The target is a SPOR domain-containing protein from Acidobacteriota.

Target sequence: MLILQSETKFANGRYPSRIVLRQVKSSLYATHIKIMPPDAEPYFILGCYFSKLEEAKANFRKRCEEIGVSTEPDVIFGQNAN

Starting antibody Fv, numbered sequentially along each chain (H: marks heavy-chain residues and L: light-chain residues; target residues have no prefix): VH: EVQLVESGGGLVQPGGSLRLSCAASGFTLSNYVMHWVRQAPGKGLEWVASILSGLGLTYYADSVKGRFTISADTSKNTAYLQMNSLRAEDTAVYYCARTEVRGGFDTGLGYWGQGTLVTVSS VL: DIQMTQSPSSLSASVGDRVTITCRASQSIYDNLAWYQQKPGKAPKLLIYSADSLESGVPSRFSGSRSGTDFTLTISSLQPEDFATYYCQQTLGSVYTFGEGTKVEIK

Folding the sequences together gives this model.
């Protein structure tokens, strides 16, 4: 399940990309680079795996810095769901 | 159809330099992870370097860090391996490879070139 | 760094034999392991990805399995065209470590 994602990095002649953090299963988290072709399904590459969410979040932030993107705001589930 | 063609191998003296090329066709190189993998005569496979050029990301084996540089030219759809300070142990067939994507995820090196021979000899 | 210990380094077998090749990771890599076949003078060919998933076009006599950090490639009934060297590779993260290889010779 998606936990965090970066803003999308756009460039001419390249597919838009973002860093994602997902929960793969109980006690397993992964960060990936999501590649988003305009006319095909997205794909995920260069996965890193962690047993603890805090480690995965640290890696997610490091990968965002490496490609120069910020974390996107969390999805809002109505005004009272914080 | 995905194709990879290596070139630029040859005989070089220790301490010398050589640049390998991997011409890609059938996909946009900057959107996939590209690799160099080498094999010394009679020996096993050794991963050397990887690039995801669309994001400026490069990775190196410890054995080549500081001596080898992986790069790409998107206008030519070509990856490069610049090899400096060459040593006898760098003698190998050098393969270019691309990750295979299955079920939306990268899996392994599904596409390979035929290799180019580098011989480092005094 | 993750080390991949592959065994045996070589083996001889007859056509029809069941062949098992083992690879052990020095730490957990989950299912991030691939198997390759390489014949003399040729580039490697991907056989198995994600520990147990068969690559398209690979015969069903090939299979992969994982138990913890131990990974196994099995050829259920060895054929003459299976004479080759086999490599495992960990595919976790940004460093891609190969095992040392297993040469399979046909008696």
């Amino acid at each position: 399940m998606l936990i965090l994602q970066s803003e999308t990095k756009f460039a001419n002649g390249r597919y838009p990309s973002r860093i994602v953090l997902r929960q793969v299963k109980s006690s397993l988290y992964a960060t990936h680079i999501k590649i988003m072709p305009p006319d095909a399904e997205p794909y995920f590459i260069l996965g890193c795996y962690f047993s603890k969410l805090e480690e995965a979040k640290a890696n997610f932030r490091k990968r965002c810095e490496e490609i120069g993107v910020s974390t996107e705001p969390d999805v809002i589930f109505g005004q009272n769901a914080n | 159809e995905v194709q990879l063609v290596e070139s630029g191998g040859g005989l070089v003296q220790p301490g010398g330099s050589l640049r390998l090329s991997c011409a890609a066709s059938g996909f946009t190189l900057s959107n996939y992870v590209m690799h160099w993998v080498r094999q010394a005569p009679g020996k096993g496979l050794e991963w050397v370097a990887s690039i995801l050029s669309g994001l400026g990301l490069t990775y190196y084996a410890d054995s080549v860090k500081g001596r080898f540089t992986i790069s790409a030219d998107t206008s030519k759809n070509t990856a490069y391996l610049q090899m400096n300070s060459l040593r006898a142990e760098d003698t190998a067939v050098y393969y270019c490879a691309r990750t295979e994507v299955r079920g939306g995820f990268d899996t392994g090196l599904g596409y390979w070139g035929q290799g180019t021979l580098v011989t480092v000899s005094s | 760094d993750i080390q991949m210990t592959q065994s045996p380094s070589s083996l001889s077998a007859s056509v029809g034999d069941r062949v098992t090749i083992t690879c052990r990771a020095s730490q957990s890599i989950y299912d991030n392991l691939a198997w390759y076949q390489q014949k003399p003078g040729k580039a490697p060919k991907l056989l198995i990805y994600s520990a147990d998933s068969l690559e398209s076009g690979v015969p069903s006599r090939f299979s992969g399995s994982r138990s913890g950090t131990d990974f196994t490639l099995t050829i259920s009934s060895l054929q003459p065209e299976d004479f080759a060297t086999y490599y495992c590779q960990q595919t976790l993260g940004s460093v891609y470590t190969f095992g040392e290889g297993t040469k399979v010779e046909i008696k």

All structures and binding outcomes here are computed predictions rather than measurements.

## Variant 1

Problem: Summarise the binding consequence of changing H:Asp106 to Leu in the starting design.

Solution: Reduced predicted binding, so the start remains the best design so far. Both versions of this CDR-H3 residue pair backbone to backbone with the target's Phe44 and pack against Ile45. Only aspartate also hydrogen-bonds to the backbone of Leu46, which probably explains its advantage.

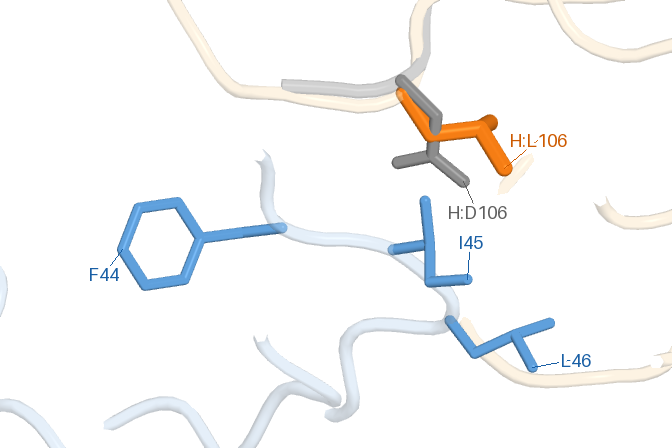
H:Asp106 to Leu beside Phe44, Ile45 and Leu46, with the old side chain gray, the new one orange and target residues blue. Each close-up shows one of several predicted models, with close polar atoms joined by dashes; only those that persist from model to model count as bonds in the text.

## Variant 2

Problem: Is H:Asn31 to Leu, in CDR-H1, an upgrade or a downgrade?

Solution: A predicted downgrade. Leucine keeps the contact with Tyr15 and the backbone hydrogen bond to Tyr43, and adds packing on Pro37 and Tyr43, while L:Leu92 gains contact with Phe50. However, asparagine's hydrogen bond to the Tyr15 backbone disappears, and the extra packing apparently cannot replace it.

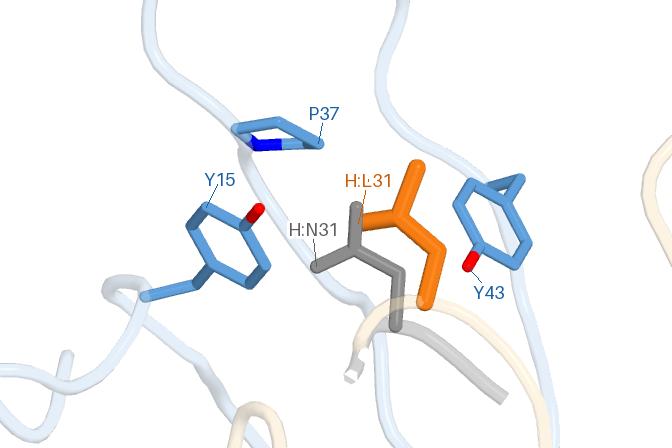
H:Asn31 to Leu near Tyr15, Pro37 and Tyr43, with the old binder laid onto the new pose.

## Variant 3

Problem: Do H:Gly54 to Phe, L:Leu92 to Tyr and L:Tyr96 to Val together make the binder stickier?

Solution: No, it is predicted to be far less sticky. Previously, the backbone of H:Gly54 hydrogen-bonded to Arg14, L:Leu92 rested on Tyr49, and L:Tyr96 grazed Leu46. The variant has no reliable modelled pose, so its contacts cannot tell us which change is responsible.

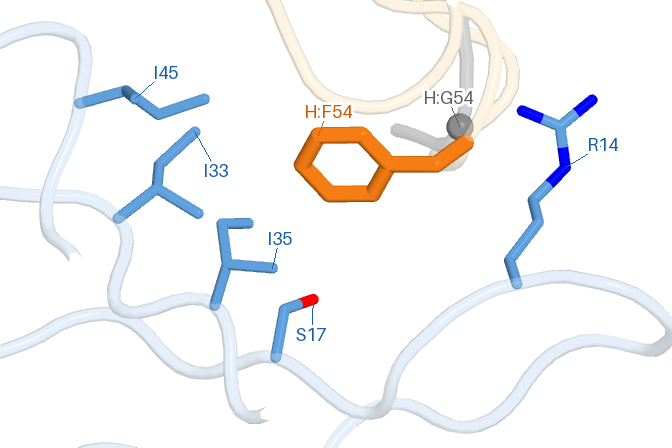
H:Gly54 to Phe near Arg14, Ser17, Ile33, Ile35 and Ile45.

## Variant 4

Problem: Is H:Leu55 to Ser, in CDR-H2, bad news for binding?

Solution: Yes, predicted binding suffers badly. Leucine lies against Ser17 and the hydrophobic Ile33 and Ile67, whereas with serine the binder cannot be placed with confidence. A small polar side chain probably leaves this patch uncovered, suggesting that leucine is an anchor.

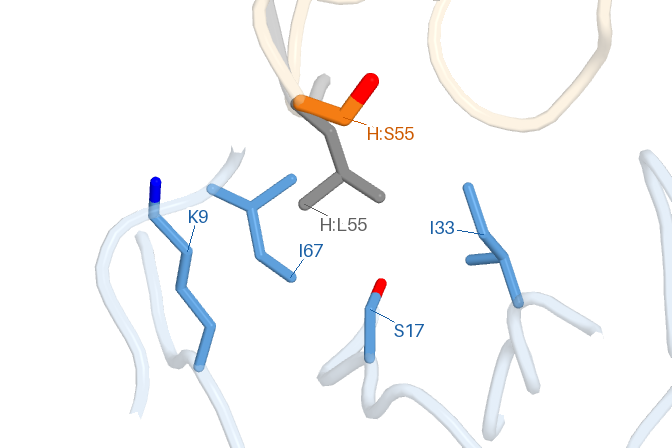
H:Leu55 to Ser near Lys9, Ser17, Ile33 and Ile67, with the variant laid onto the earlier pose.

## Variant 5

Problem: Summarise the combined effect of H:Thr28 to Ser, H:Leu55 to Gln and H:Phe105 to Gly.

Solution: Greatly reduced predicted binding. H:Thr28 only brushed Gly13, but H:Leu55 covered the isoleucine patch and H:Phe105 packed against Arg22, His32 and Phe44. No dependable pose emerges. Making the leucine polar or removing the aromatic ring could each be costly, and their effects cannot be separated here.

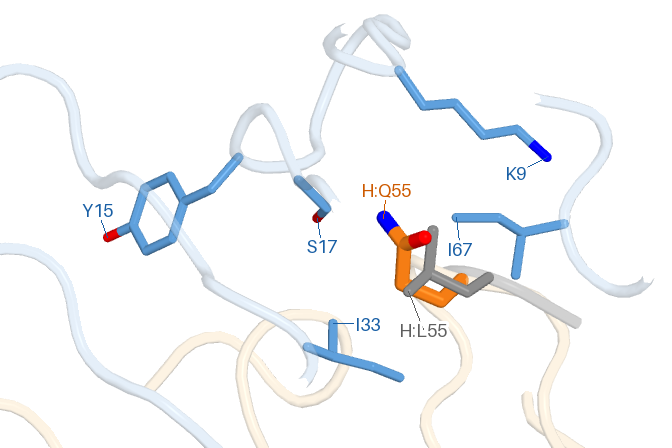
H:Leu55 to Gln near Lys9, Tyr15, Ser17, Ile33 and Ile67, with the variant laid onto the earlier pose.

## Variant 6

Problem: For binding, is H:Gly104 to Tyr, in CDR-H3, an upgrade or a downgrade?

Solution: A downgrade, by prediction. The backbone pairing with Phe44 survives, the new ring packs on Glu41 and Phe44, and H:Ser30 gains a hydrogen bond to Arg14. But neighbouring H:Phe105 loses contact with Arg22, so a side chain here may disturb how the loop sits.

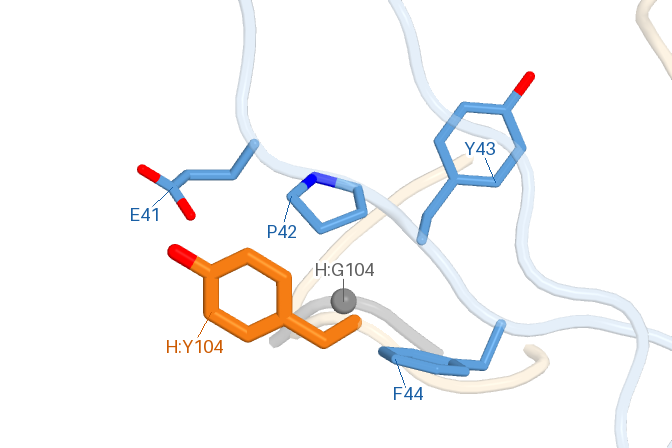
H:Gly104 to Tyr beside Glu41, Pro42, Tyr43 and Phe44.

## Variant 7

Problem: Does combining H:Ser30 to Lys, H:Tyr59 to Asp and L:Gly93 to Ala make the binder stickier?

Solution: No, it is expected to be much less sticky. H:Ser30 lightly touched Gly13 and Arg14, H:Tyr59 skimmed Leu46, and L:Gly93 paired backbone to backbone with Gly47. Lysine near Arg14 could bring charge repulsion, and aspartate is a poor partner for leucine, but the new pose is too uncertain to confirm either idea.

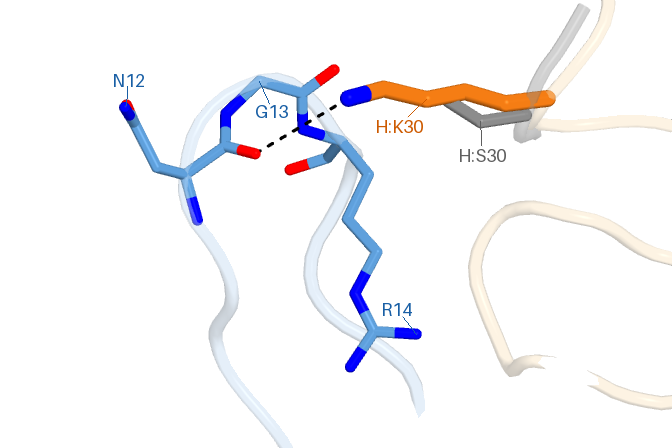
H:Ser30 to Lys near Asn12, Gly13 and Arg14.

## Variant 8

Problem: Is L:Gly93 to Ser, in CDR-L3, bad news for binding?

Solution: No, the prediction is roughly neutral, and the starting design stays in place. Glycine's backbone hydrogen bond with Gly47 is lost, and serine makes no consistent target contact. That bond therefore seems dispensable.

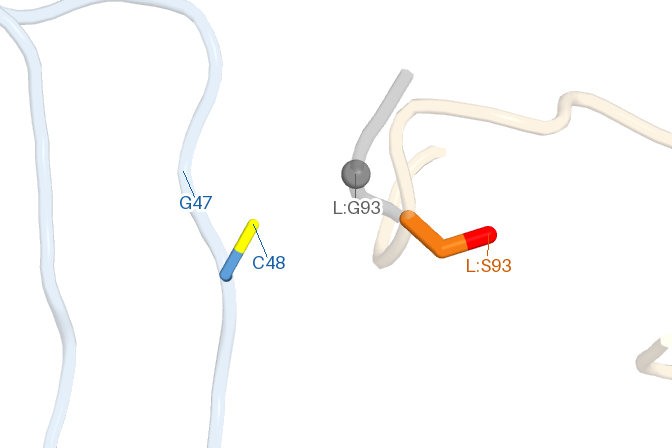
L:Gly93 to Ser beside Gly47 and Cys48.

## Variant 9

Problem: Summarise the binding consequence of H:Gly54 to Leu, in CDR-H2.

Solution: Weaker predicted binding. Leucine preserves the backbone hydrogen bond to Arg14 and adds packing against Arg14 and Ile35. The contacts alone do not explain the decline, though a bulky nonpolar group may fit poorly here.

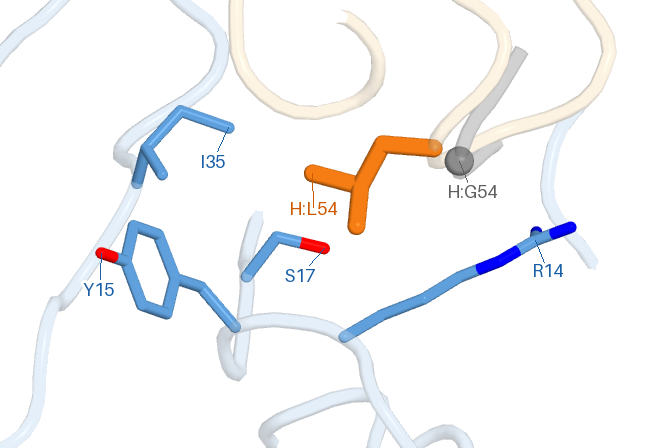
H:Gly54 to Leu near Arg14, Tyr15, Ser17 and Ile35.

## Variant 10

Problem: Taken together, are H:Tyr32 to Trp, H:Ser53 to Pro and H:Gly54 to Asn an upgrade or a downgrade?

Solution: A predicted upgrade, and all three changes carry forward in the new best design so far. H:Trp32 packs on Tyr43 as tyrosine did, and H:Pro53, like serine, just grazes Arg14. H:Asn54 exchanges glycine's backbone bond to Arg14 for hydrogen bonds to Ser17 and the Tyr15 backbone. Its amide, able both to donate and to accept, plausibly suits these polar partners. The larger ring or a loop stiffened by proline could also help, so the credit belongs to the set.

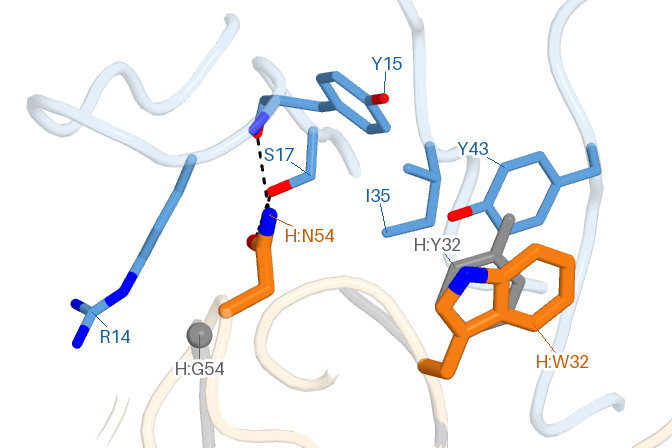
H:Gly54 to Asn and H:Tyr32 to Trp near Arg14, Tyr15, Ser17, Ile35 and Tyr43.

## Variant 11

Problem: Do H:Pro53 to Ser, H:Asn54 to Leu and H:Thr107 to Glu make the best design so far stickier?

Solution: No, far less sticky in the prediction. H:Ser53 makes a backbone hydrogen bond to Arg14 and H:Leu54 packs on that arginine, but asparagine's bonds to Tyr15 and Ser17 are gone. H:Asn31 also loses its Tyr15 bond, and H:Leu52 leaves Ile33. Neither residue at H:107, in CDR-H3, steadily contacts the target. Disruption around Tyr15 is a likely contributor, although no change is isolated.

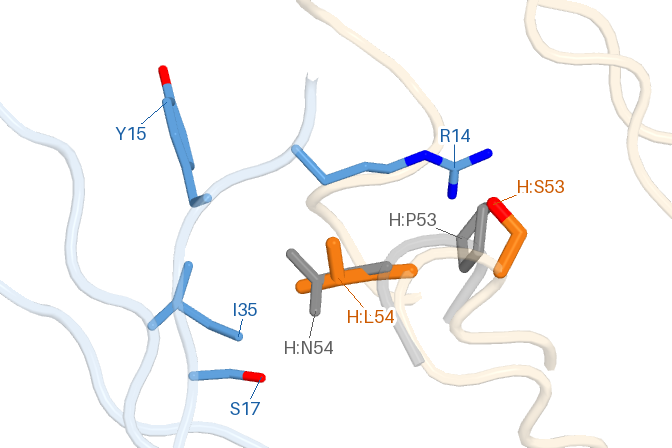
H:Asn54 to Leu and H:Pro53 to Ser near Arg14, Tyr15, Ser17 and Ile35.

## Variant 12

Problem: Is H:Gly104 to Val bad news for binding?

Solution: Yes, modelled binding suffers. Valine retains the backbone pairing with Phe44 and adds packing on it, while L:Asp31 gains a salt bridge with Lys25. These gains do not account for the result. Since tyrosine also fared worse, the loop may need glycine's small size or backbone freedom.

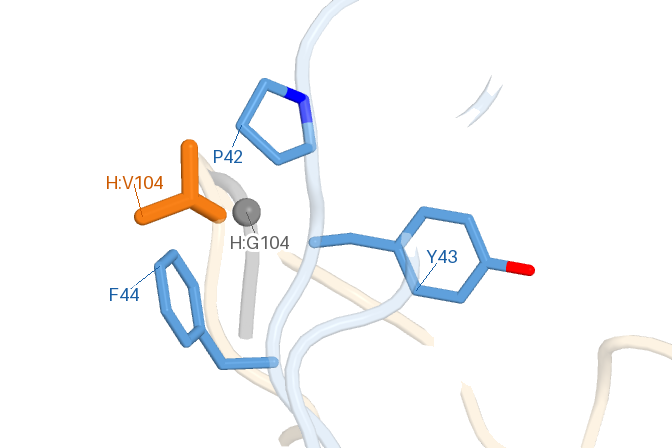
H:Gly104 to Val beside Pro42, Tyr43 and Phe44.

## Variant 13

Problem: Summarise the joint effect of H:Asn54 to Asp, H:Tyr59 to Asn and L:Tyr96 to Glu.

Solution: Sharply reduced predicted binding. H:Asp54 packs on Arg14 and forms a salt bridge with it, but gives up the bonds to Tyr15 and Ser17, perhaps because a carboxylate cannot donate hydrogen bonds as an amide does. Both tyrosines lightly touched Leu46, and H:Tyr59 also Glu66; their replacements make no lasting contact. H:Asn31 loses its Tyr15 bond, H:Leu52 its packing on Ile33, and H:Leu57 its packing on Glu66. Whichever change matters most, the salt bridge does not compensate.

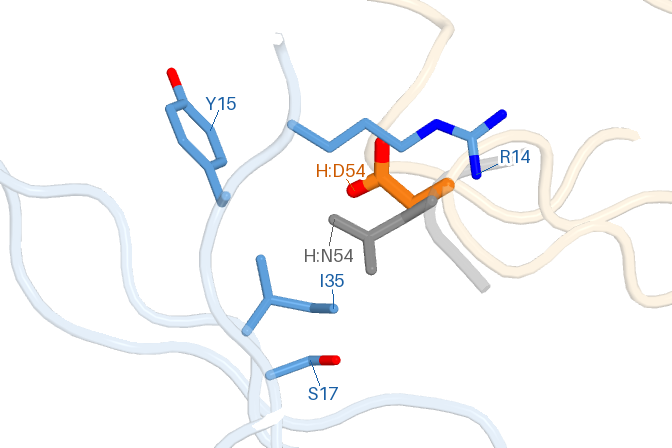
H:Asn54 to Asp near Arg14, Tyr15, Ser17 and Ile35.

## Variant 14

Problem: Is the combination of H:Leu55 to Tyr, H:Gly104 to Ile and L:Asn32 to Tyr an upgrade or a downgrade?

Solution: A large predicted downgrade. In the best design so far, H:Leu55 nestles against Lys9, Ser17, Ile33 and Ile67, H:Gly104 pairs with Phe44, and L:Asn32 in CDR-L1 rests on Tyr49. All three replacements are larger, so crowding is plausible, but there is no trustworthy pose in which to check.

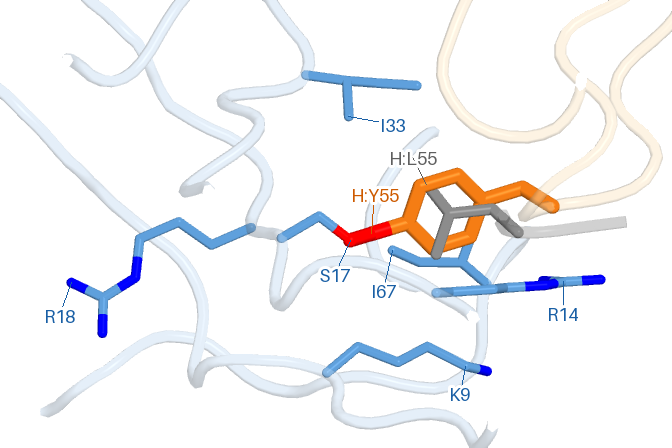
H:Leu55 to Tyr near Lys9, Arg14, Ser17, Arg18, Ile33 and Ile67.

## Variant 15

Problem: Do H:Leu52 to Ala, H:Asn54 to Ile and H:Gly104 to Ser make the binder stickier?

Solution: No, it is computed to be much less sticky. H:Leu52 packed on Ile33, Ile45 and Leu46, whereas alanine scarcely reaches Leu46. H:Ile54 replaces asparagine's hydrogen bonds with packing on Tyr15 and Ile35, and H:Ser104 loses the Phe44 pairing, only brushing Arg22. The binder shifts: H:Asn31 leaves Tyr15 and engages Tyr43 through its side chain instead of its backbone, while H:Leu55 gains Ile35. Several supports disappear together, so none can be singled out.

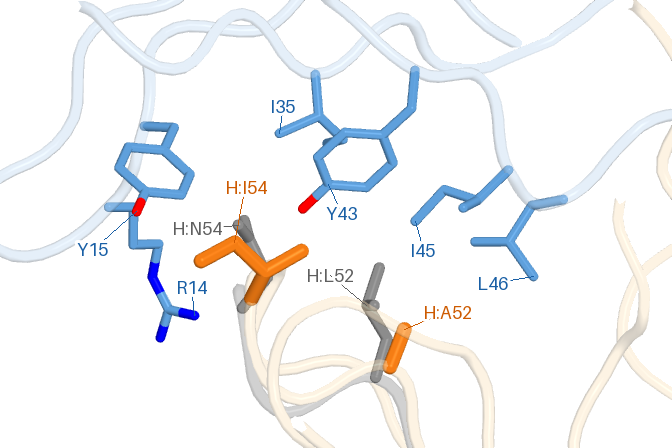
H:Asn54 to Ile and H:Leu52 to Ala near Arg14, Tyr15, Ile35, Tyr43, Ile45 and Leu46, with the old binder laid onto the new pose.

## Variant 16

Problem: Is L:Leu92 to Asp, in CDR-L3, bad news for binding?

Solution: No, good news: predicted binding rises, and the change is kept. Leucine packed on Cys48 and Tyr49. Aspartate gives up Cys48 but stays against Tyr49 and adds a hydrogen bond to its backbone. Satisfying that backbone group appears to be worth more than the lost packing.

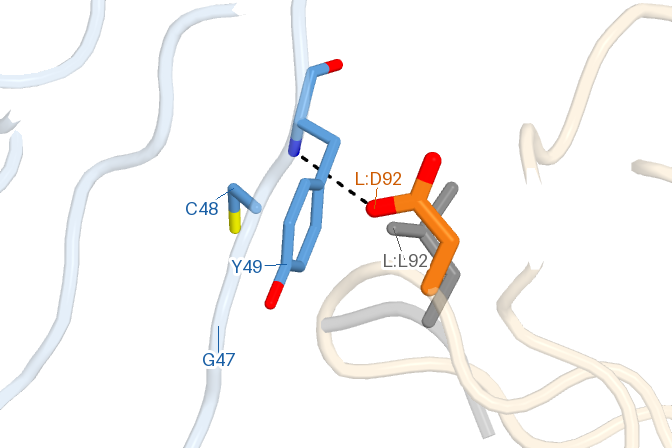
L:Leu92 to Asp beside Gly47, Cys48 and Tyr49.

## The final design

The best design overall is variant 16, which carries H:Tyr32 to Trp, H:Ser53 to Pro, H:Gly54 to Asn and L:Leu92 to Asp. Its modelled interface is confident, and it is predicted to bind far better than the start.

Final sequence: VH: EVQLVESGGGLVQPGGSLRLSCAASGFTLSNWVMHWVRQAPGKGLEWVASILPNLGLTYYADSVKGRFTISADTSKNTAYLQMNSLRAEDTAVYYCARTEVRGGFDTGLGYWGQGTLVTVSS VL: DIQMTQSPSSLSASVGDRVTITCRASQSIYDNLAWYQQKPGKAPKLLIYSADSLESGVPSRFSGSRSGTDFTLTISSLQPEDFATYYCQQTDGSVYTFGEGTKVEIK

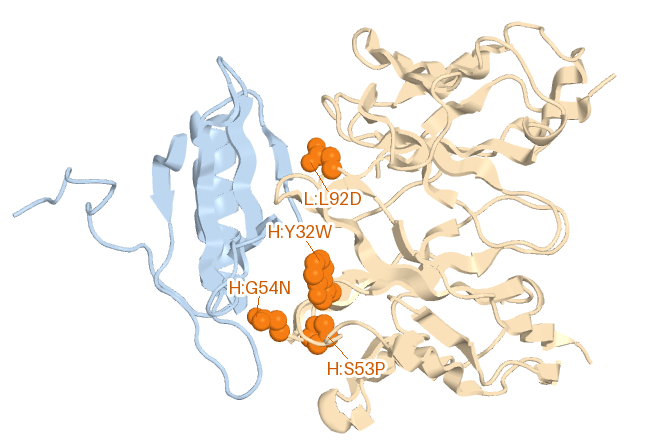
The whole final complex, with the target pale blue, the binder pale orange and the side chains that differ from the start as orange spheres.

## What this target wants

The predictions favor short polar side chains that hydrogen-bond to the target's backbone: H:Asn31 at Tyr15, H:Asp106 at Leu46 and L:Asp92 at Tyr49. Leucine does worse at each position. H:Asn54, reaching Tyr15 and Ser17, fits the same pattern, although it arrived together with H:Trp32 and H:Pro53.

They also favor hydrophobic cover for Ile33, Ile45, Leu46 and Ile67, supplied by H:Val33, H:Leu52, H:Leu55 and H:Leu57, with the clearest evidence for H:Leu55. Aromatic rings complete the interface, with H:Trp32 on Tyr43, H:Phe105 on Arg22, His32 and Phe44, and L:Tyr30 around Tyr49, though none is tested alone. Glycine is preferred at H:104, where the backbone pairs with Phe44, while L:93 tolerates serine.

The changes to avoid, on these predictions, are a small polar residue at H:55, bulk at H:104, a large nonpolar side chain at H:54, and trading side-chain hydrogen bonds to the target's backbone for extra packing.